The target is a DUF4160 domain-containing protein from Methylobacterium: MCPGGDPRVPTIQRFDGFKACLYADDETSPHVQVLSAEWEAKIRLDDLTVMVGEIDRRALEVFRRWASEPGTARMLRERWSALNERG

The starting binder is a nanobody (VHH): QVQLQESGGGLVQPGGSLRLSCAASGDVSNIRLMGWYRQSPGKQRELVATILSSGITYHVYSVKGRFTISRENAKNAWYLQMNSLKPEDTGVYYCHALTLRGEESWGQGTQVTVSS

This is the structural model for those sequences.
């Protein structure tokens, strides 16, 4: 399940063996959460580094390729801004 | 407040097509991004496609090449053209809007069933 175990937090992309979610949680750096049955991590949007948690090395490579596509990158940034930035 | 109403769902055979429509009303001037989500029983609601106010689109991998999100330039409406439908596309499809202030609005959903 996406973060907090809340079924109402939507998945924004499924991959083989894991999924990505984006939600408002605090005032830290813009990030995306990635989860599998065995691990989870928060990935910083600015440089795609792991902020917190663990992620399988292959999954991180797959995630980084996806997140770096210009349309994807723009979508993630706009979604983060709308959910987390004031005004 | 933004209100959203979906239409265009139904029963279709594998390989068929449907076009979903979403009409927005209320305080629509601040919508930053719009989208379609879907939910199958027992699963989390998942993103299908989004379109930014700038016109930039995103489609999840499972629908890329088959589904196309678009926006009516004159109005507060957007669409999801669904081609080459598969049984795994079955679910309730929700229209979604996210405003500049971070407010989310959801429609009531429209059922899409892909079955022979």
């Amino acid at each position: 399940m996406c973060p907090g175990g809340d079924p109402r937090v939507p998945t924004i992309q499924r991959f083989d063996g894991f999924k990505a979610c984006l939600y408002a949680d605090d005032e830290t750096s813009p990030h995306v959460q990635v989860l599998s049955a065995e691990w989870e991590a928060k990935i910083r949007l600015d440089d795609l580094t792991v902020m917190v948690g663990e992620i399988d090395r292959r999954a991180l490579e797959v995630f980084r390729r996806w997140a770096s596509e210009p349309g994807t990158a723009r979508m993630l940034r706009e979604r983060w801004s709308a959910l987390n930035e004031r005004g | 407040q933004v209100q959203l109403q979906e239409s265009g769902g139904g029963l279709v055979q594998p390989g068929g097509s449907l076009r979903l429509s979403c009409a927005a009303s209320g305080d629509v001037s601040n919508i930053r991004l719009m989208g379609w989500y879907r939910q199958s029983p027992g699963k989390q609601r998942e993103l299908v496609a989004t379109i930014l106010s700038s016109g930039i689109t995103y489609h999840v991998y499972s629908v890329k090449g088959r589904f196309t999100i678009s926006r009516e330039n004159a109005k507060n409406a957007w669409y999801l053209q669904m081609n080459s439908l598969k049984p795994e596309d079955t679910g309730v499809y929700y229209c979604h809007a996210l405003t500049l202030r971070g407010e989310e609005s959801w429609g009531q959903g429209t059922q899409v069933t892909v079955s022979s």

The site combines a target strand around T11 with a helical surface running from W66 to L83. The nanobody's framework pairs with the strand through backbone hydrogen bonds from R45 and L47, while its CDR loops lie mainly against the helices. Residues are numbered sequentially along each chain, not by an antibody scheme. All structures and effects here come from computational prediction, not measurement. Each variant is built from, and compared with, the best design so far, called the incumbent.

Q: Binder Y58, in CDR2, hydrogen-bonds to target Q13 and W66 and packs against W66, T72 and M75. What does Y58D do?

A: It ranks far worse, and no reliable complex is predicted. A short, charged aspartate is probably a poor replacement for a ring covering a largely nonpolar patch.

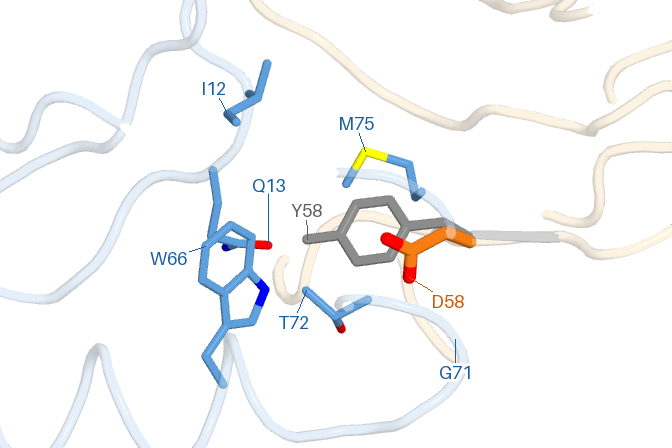
Y58D laid onto the earlier pose, with the old side chain gray, the new one orange, and target residues including Q13, W66 and M75 blue. Dashes in these pictures mark polar contacts in a single prediction; some don't hold up in repeat predictions, and the text doesn't count them.

Q: Binder G102, in CDR3, only grazes target A82. How does G102R fare?

A: The substitution is computed to be favorable, and this variant becomes the incumbent. The arginine lies against target L83 and N84, suggesting that its length reaches surface that glycine leaves uncovered. Meanwhile, binder R32 trades its salt bridge with target E78 for a hydrogen bond to the backbone of S81.

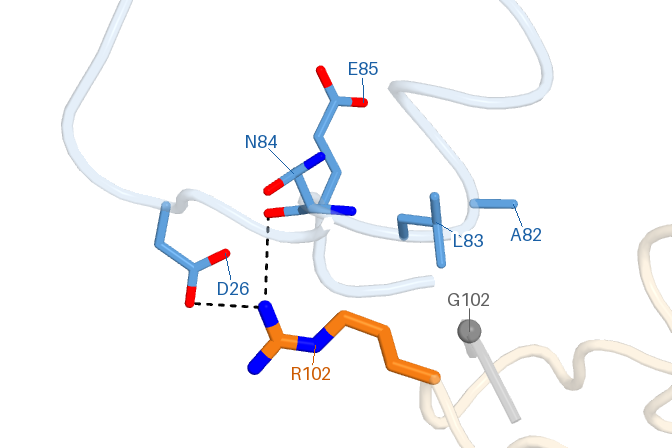
G102R with target A82, L83, N84 and E85.

Q: Binder L100, also in CDR3, makes marginal contact with target G87. What follows from L100Y?

A: It brings a predicted gain and is carried forward with G102R. The tyrosine has no consistent target partner, so direct contacts do not explain the result. The effect may be indirect: binder R32 recovers its salt bridge with target E78, although binder L52 loses contact with target R74.

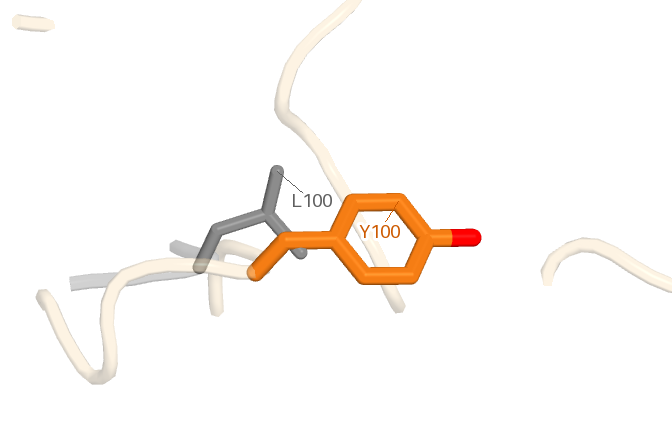
L100Y, with no target residue close enough to be drawn.

Q: Binder L33, in CDR1, rests against target E78. How does L33F compare?

A: The predicted loss is large. Phenylalanine touches target E78, R79 and A82, and some neighboring contacts form, but binder R32 loses its salt bridge and binder Y58 stops packing against target W66. The bulkier ring may shift the fit of the interface, so touching more residues need not help.

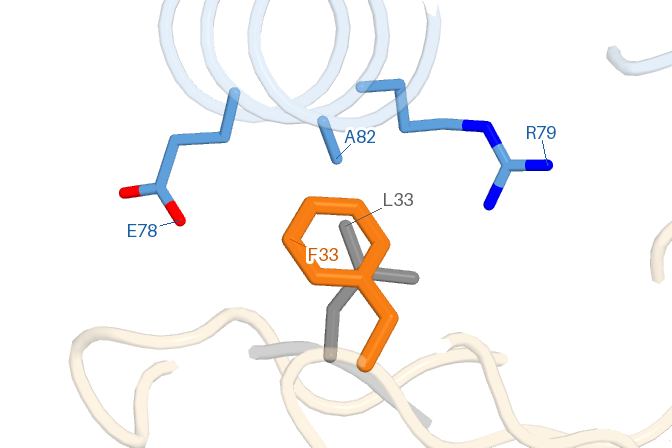
L33F beside target E78, R79 and A82.

Q: In the incumbent, binder R102 lies along target L83, N84, E85 and R86. What is the effect of R102N?

A: It is predicted to weaken binding greatly, leaving the nanobody without a dependable placement. Asparagine may be too short to follow this stretch, and its amide adds bulk near the backbone, where arginine has a slender stem.

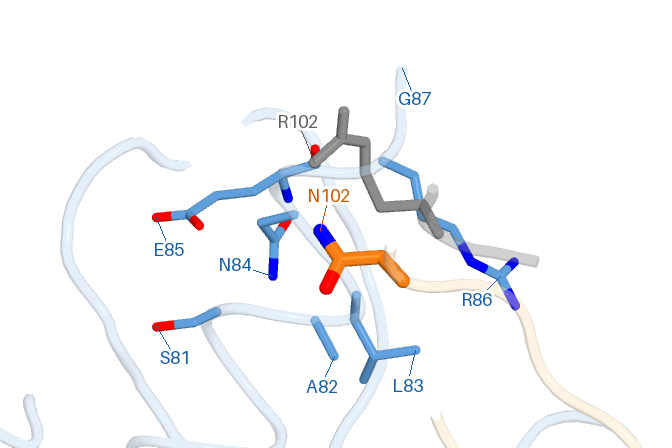
R102N with the target segment from S81 to G87.

Q: Binder Y58 still contacts target Q13, W66, T72 and M75. What happens with Y58S?

A: This variant ranks far below the incumbent, and its docking is uncertain. Since neutral serine fares badly as well as aspartate, the missing tyrosine ring is a likelier common cause than charge.

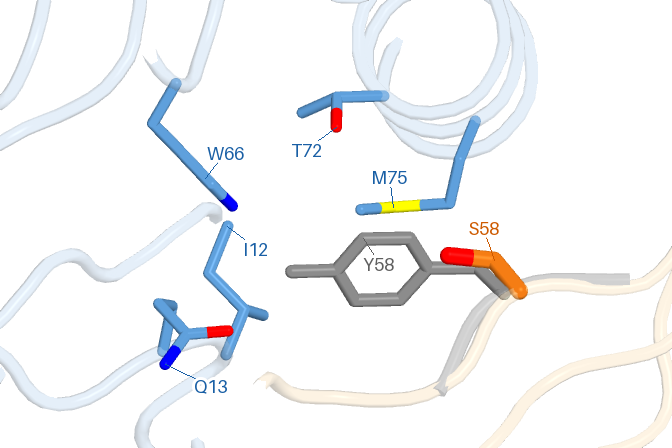
Y58S laid onto the earlier pose, near target Q13, W66, T72 and M75.

Q: R102G restores the original glycine in place of the binder arginine that spans target L83 to R86. Where does it rank?

A: It ranks worse. Glycine again just brushes target A82, and a new contact between binder Q44 and target C2 does not compensate. Arginine's predicted advantage therefore holds with L100Y present.

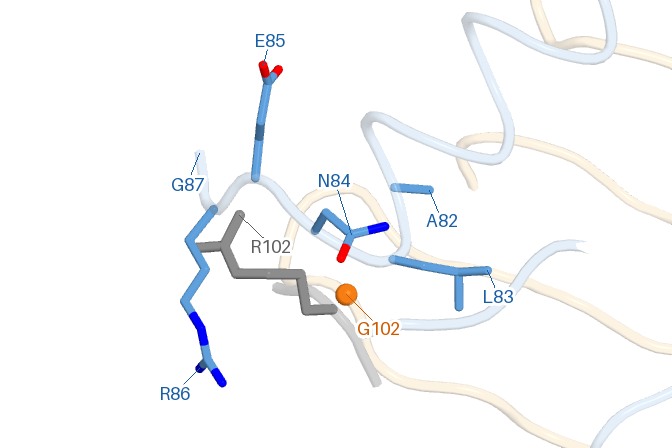
R102G with target residues A82 through G87.

Q: Binder L98, in CDR3, sits against target A82 and L83. What does L98Y do?

A: It is computed to be strongly unfavorable, with no trustworthy arrangement of the two chains. Leucine appears to fit this small hydrophobic patch, which may lack room for a rigid ring with a polar tip.

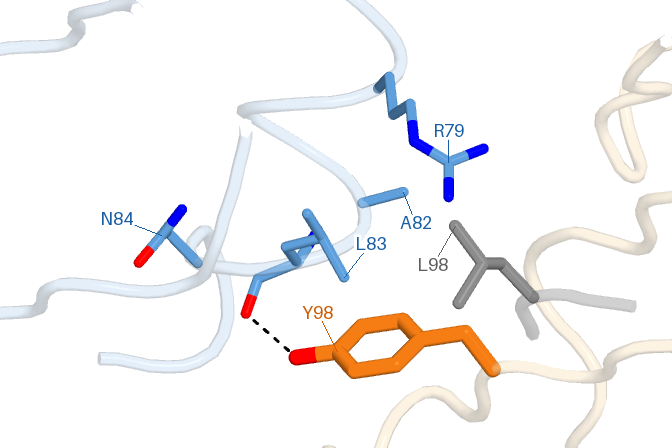
L98Y near target R79, A82, L83 and N84.

Q: Binder R32, in CDR1, forms a salt bridge with target E78 and leans on S81 and A82. How does R32P fare?

A: The result is a large predicted loss, and the complex cannot be modelled with confidence. Proline removes both charge and reach, and its constrained backbone could also distort the loop.

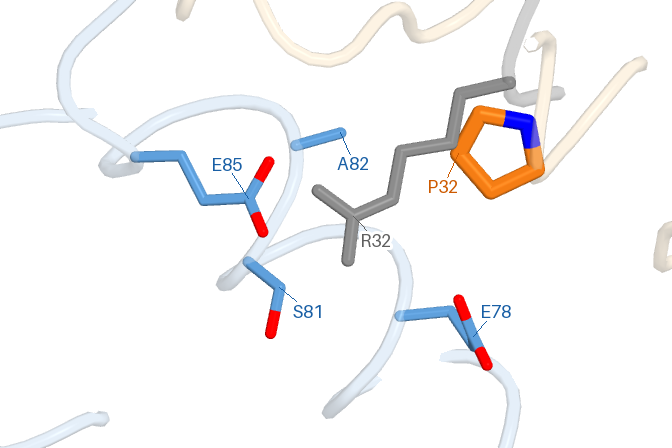
R32P with target E78, S81, A82 and E85.

Q: Binder R102 runs beside target L83, N84, E85 and R86. What follows from R102I?

A: The substitution is computed to be highly unfavorable, and no reliable pose is found. A hydrophobic side chain does not seem to be enough here. Isoleucine and asparagine both fare worse than glycine, so lost reach cannot be the whole explanation, and their branching near the backbone may fit the loop poorly.

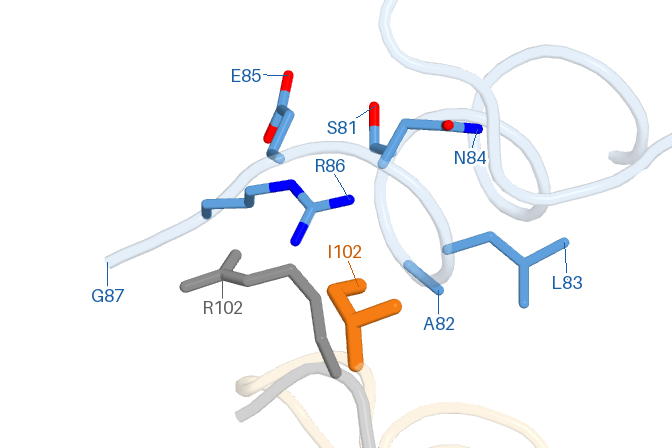
R102I laid onto the earlier pose, with target residues S81 through G87.

Q: Binder S54, in CDR2, scarcely reaches target R74. What comes of S54W?

A: It ranks much worse. Tryptophan finds no lasting target contact, although binder L52 gains packing against target R74 and M75, and binder S53 hydrogen-bonds to target E78. These contacts do not account for the loss.

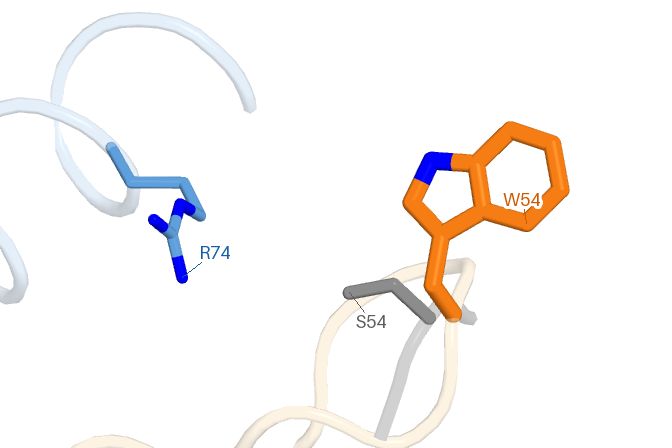
S54W with target R74.

Q: Binder L33 packs against the acidic target residue E78. What is the effect of L33R?

A: Binding is predicted to weaken sharply, and no convincing pose emerges. Arginine could in principle pair with target E78, but the positive target R79 is also close. Together with L33F, this suggests that the position has little room for anything larger than leucine.

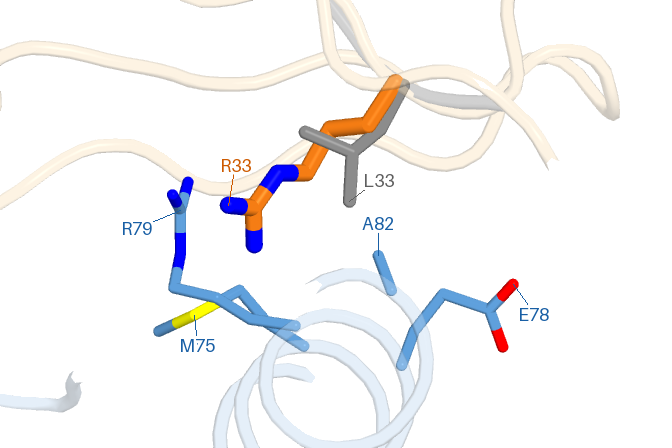
L33R laid onto the earlier pose, near target M75, E78, R79 and A82.

Q: L98N replaces the binder leucine that touches target A82 and L83 with a polar residue of similar size. How does it compare?

A: It ranks far worse, with the binding geometry unresolved. Size alone seems insufficient: taken with L98Y, the result points to a need for both moderate bulk and nonpolar character.

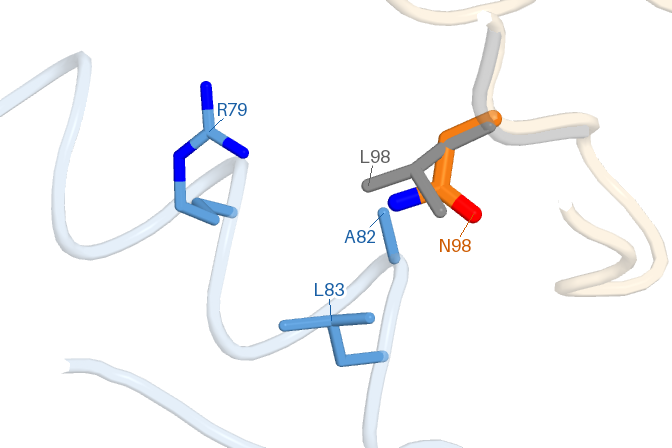
L98N laid onto the earlier pose, beside target R79, A82 and L83.

Q: Binder R102 covers target L83 to R86, where a helix gives way to a loop. What does R102Q do?

A: It is computed to be unfavorable, though less so than R102N. Glutamine hydrogen-bonds to the backbone of target E85 and contacts E85 and R86, but gives up L83 and N84. Its extra length over asparagine may preserve part of arginine's role.

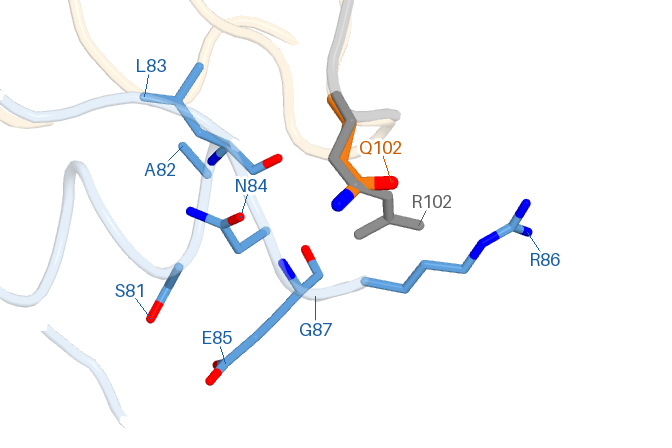
R102Q alongside target residues S81 through G87.

Q: Binder S54 lies at the fringe of target R74. How does S54L fare?

A: A large predicted loss follows. Leucine still only skims R74. Some contacts form elsewhere, but binder R32 loses its salt bridge, and binder Y58 loses its hydrogen bond to target Q13 and its packing against W66. With S54W, this suggests that a bulky hydrophobic residue here disturbs how the loop sits while adding little contact of its own.

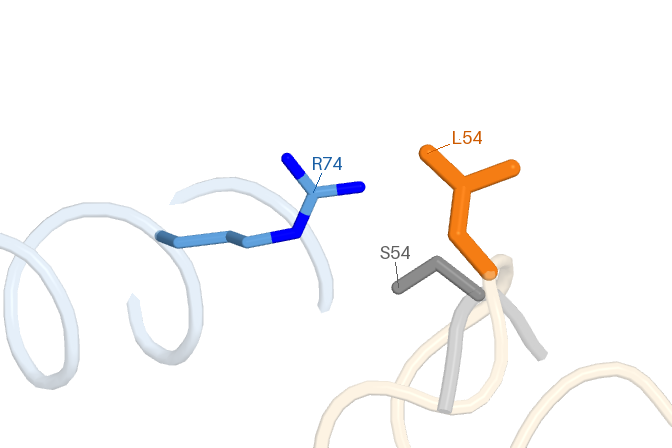
S54L near target R74.

Q: Binder L52, in CDR2, contacts target E78 in the incumbent. What happens with L52R?

A: The variant ranks much worse and has no reliably modelled pose. Target E78 is flanked by R74 and R79, so a longer, positive side chain may meet crowding or repulsion.

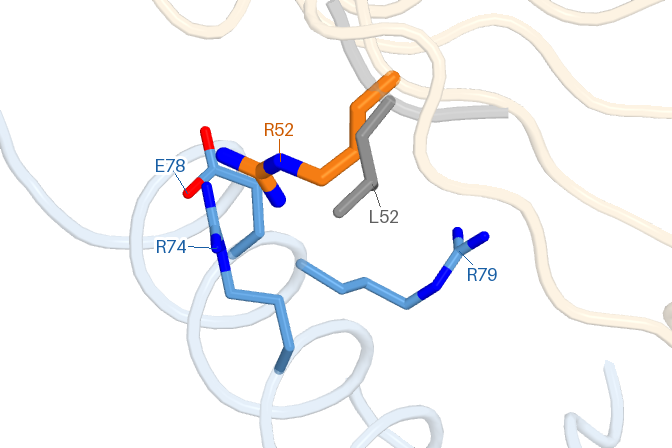
L52R laid onto the earlier pose, with target R74, E78 and R79.

Q: Binder R32 pairs with target E78 and rests on S81 and A82. Where does R32I rank?

A: It falls far below the incumbent, and the nanobody's placement becomes uncertain. Isoleucine lacks proline's backbone ring, so the two results together suggest that arginine's reach and polar end matter.

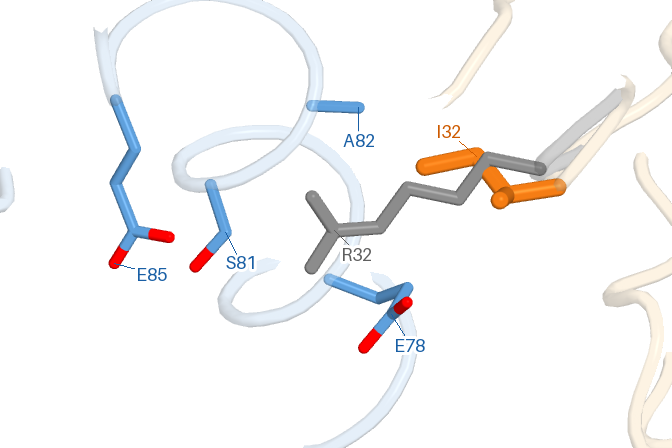
R32I laid onto the earlier pose, near target E78, S81, A82 and E85.

Q: Binder I56, in CDR2, packs against target R74. What does I56E do?

A: It is predicted to strengthen binding and is kept. Glutamate retains the packing and adds a salt bridge with R74, the likely source of the gain. Binder R32 also gains a hydrogen bond to target S81, and framework contacts shift. Binder Y58 gives up its hydrogen bond to target Q13 and its packing against W66, so those particular contacts appear dispensable.

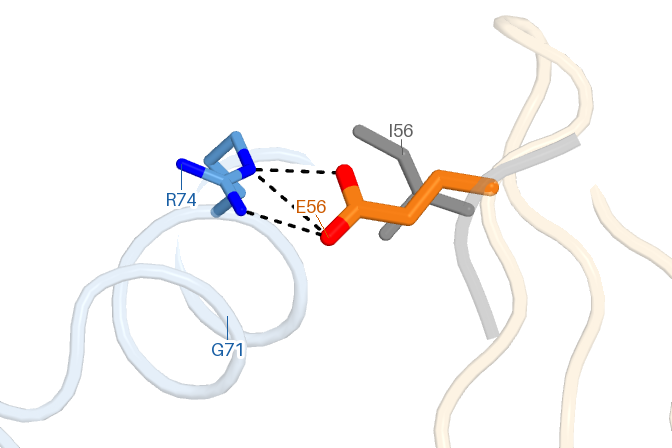
I56E with target G71 and R74.

The best design overall carries I56E/L100Y/G102R, ranks far better than the start and has a confidently predicted interface. Its sequence is: QVQLQESGGGLVQPGGSLRLSCAASGDVSNIRLMGWYRQSPGKQRELVATILSSGETYHVYSVKGRFTISRENAKNAWYLQMNSLKPEDTGVYYCHALTYRREESWGQGTQVTVSS

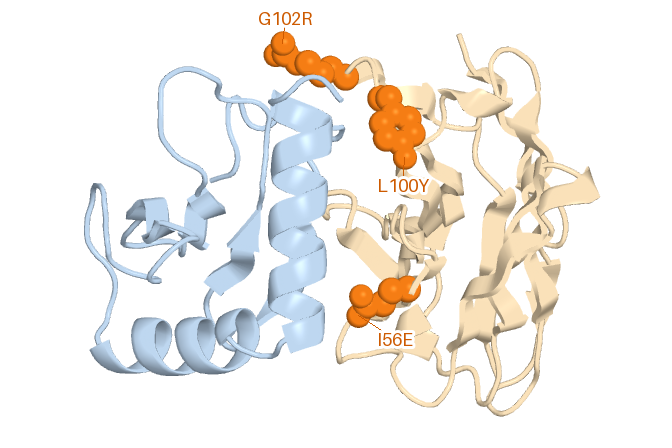
The final complex, with the target pale blue, the binder pale orange and the side chains that differ from the start as orange spheres.

The predictions favor a binder that holds both the strand and the helical surface. In the final model, binder R45 and L47 pair with the backbone of target T11, binder E46 forms a salt bridge with target R14, and binder Y37 hydrogen-bonds to target R79. No substitution tests these framework positions.

On the helices, the favored binder has tyrosine at 58 against target T72 and M75, arginine at 32 reaching target E78 and S81, and leucine at 98 on target A82 and L83. It also keeps leucines at 33 and 52, places glutamate at 56 opposite target R74, and extends an arginine from 102 along target L83 to E85. That arginine probably helps through reach and packing, since it forms no salt bridge and sits near the positive target R86. Tyrosine at binder position 100 is favored for reasons the contacts leave unclear.

The predictions disfavor small polar replacements at binder position 58, extra bulk at 33 or 54, a polar or aromatic residue at 98, and shorter side chains at 32 or 102. They also disfavor arginine at 33 or 52, where the nearby acid, target E78, has basic neighbors of its own.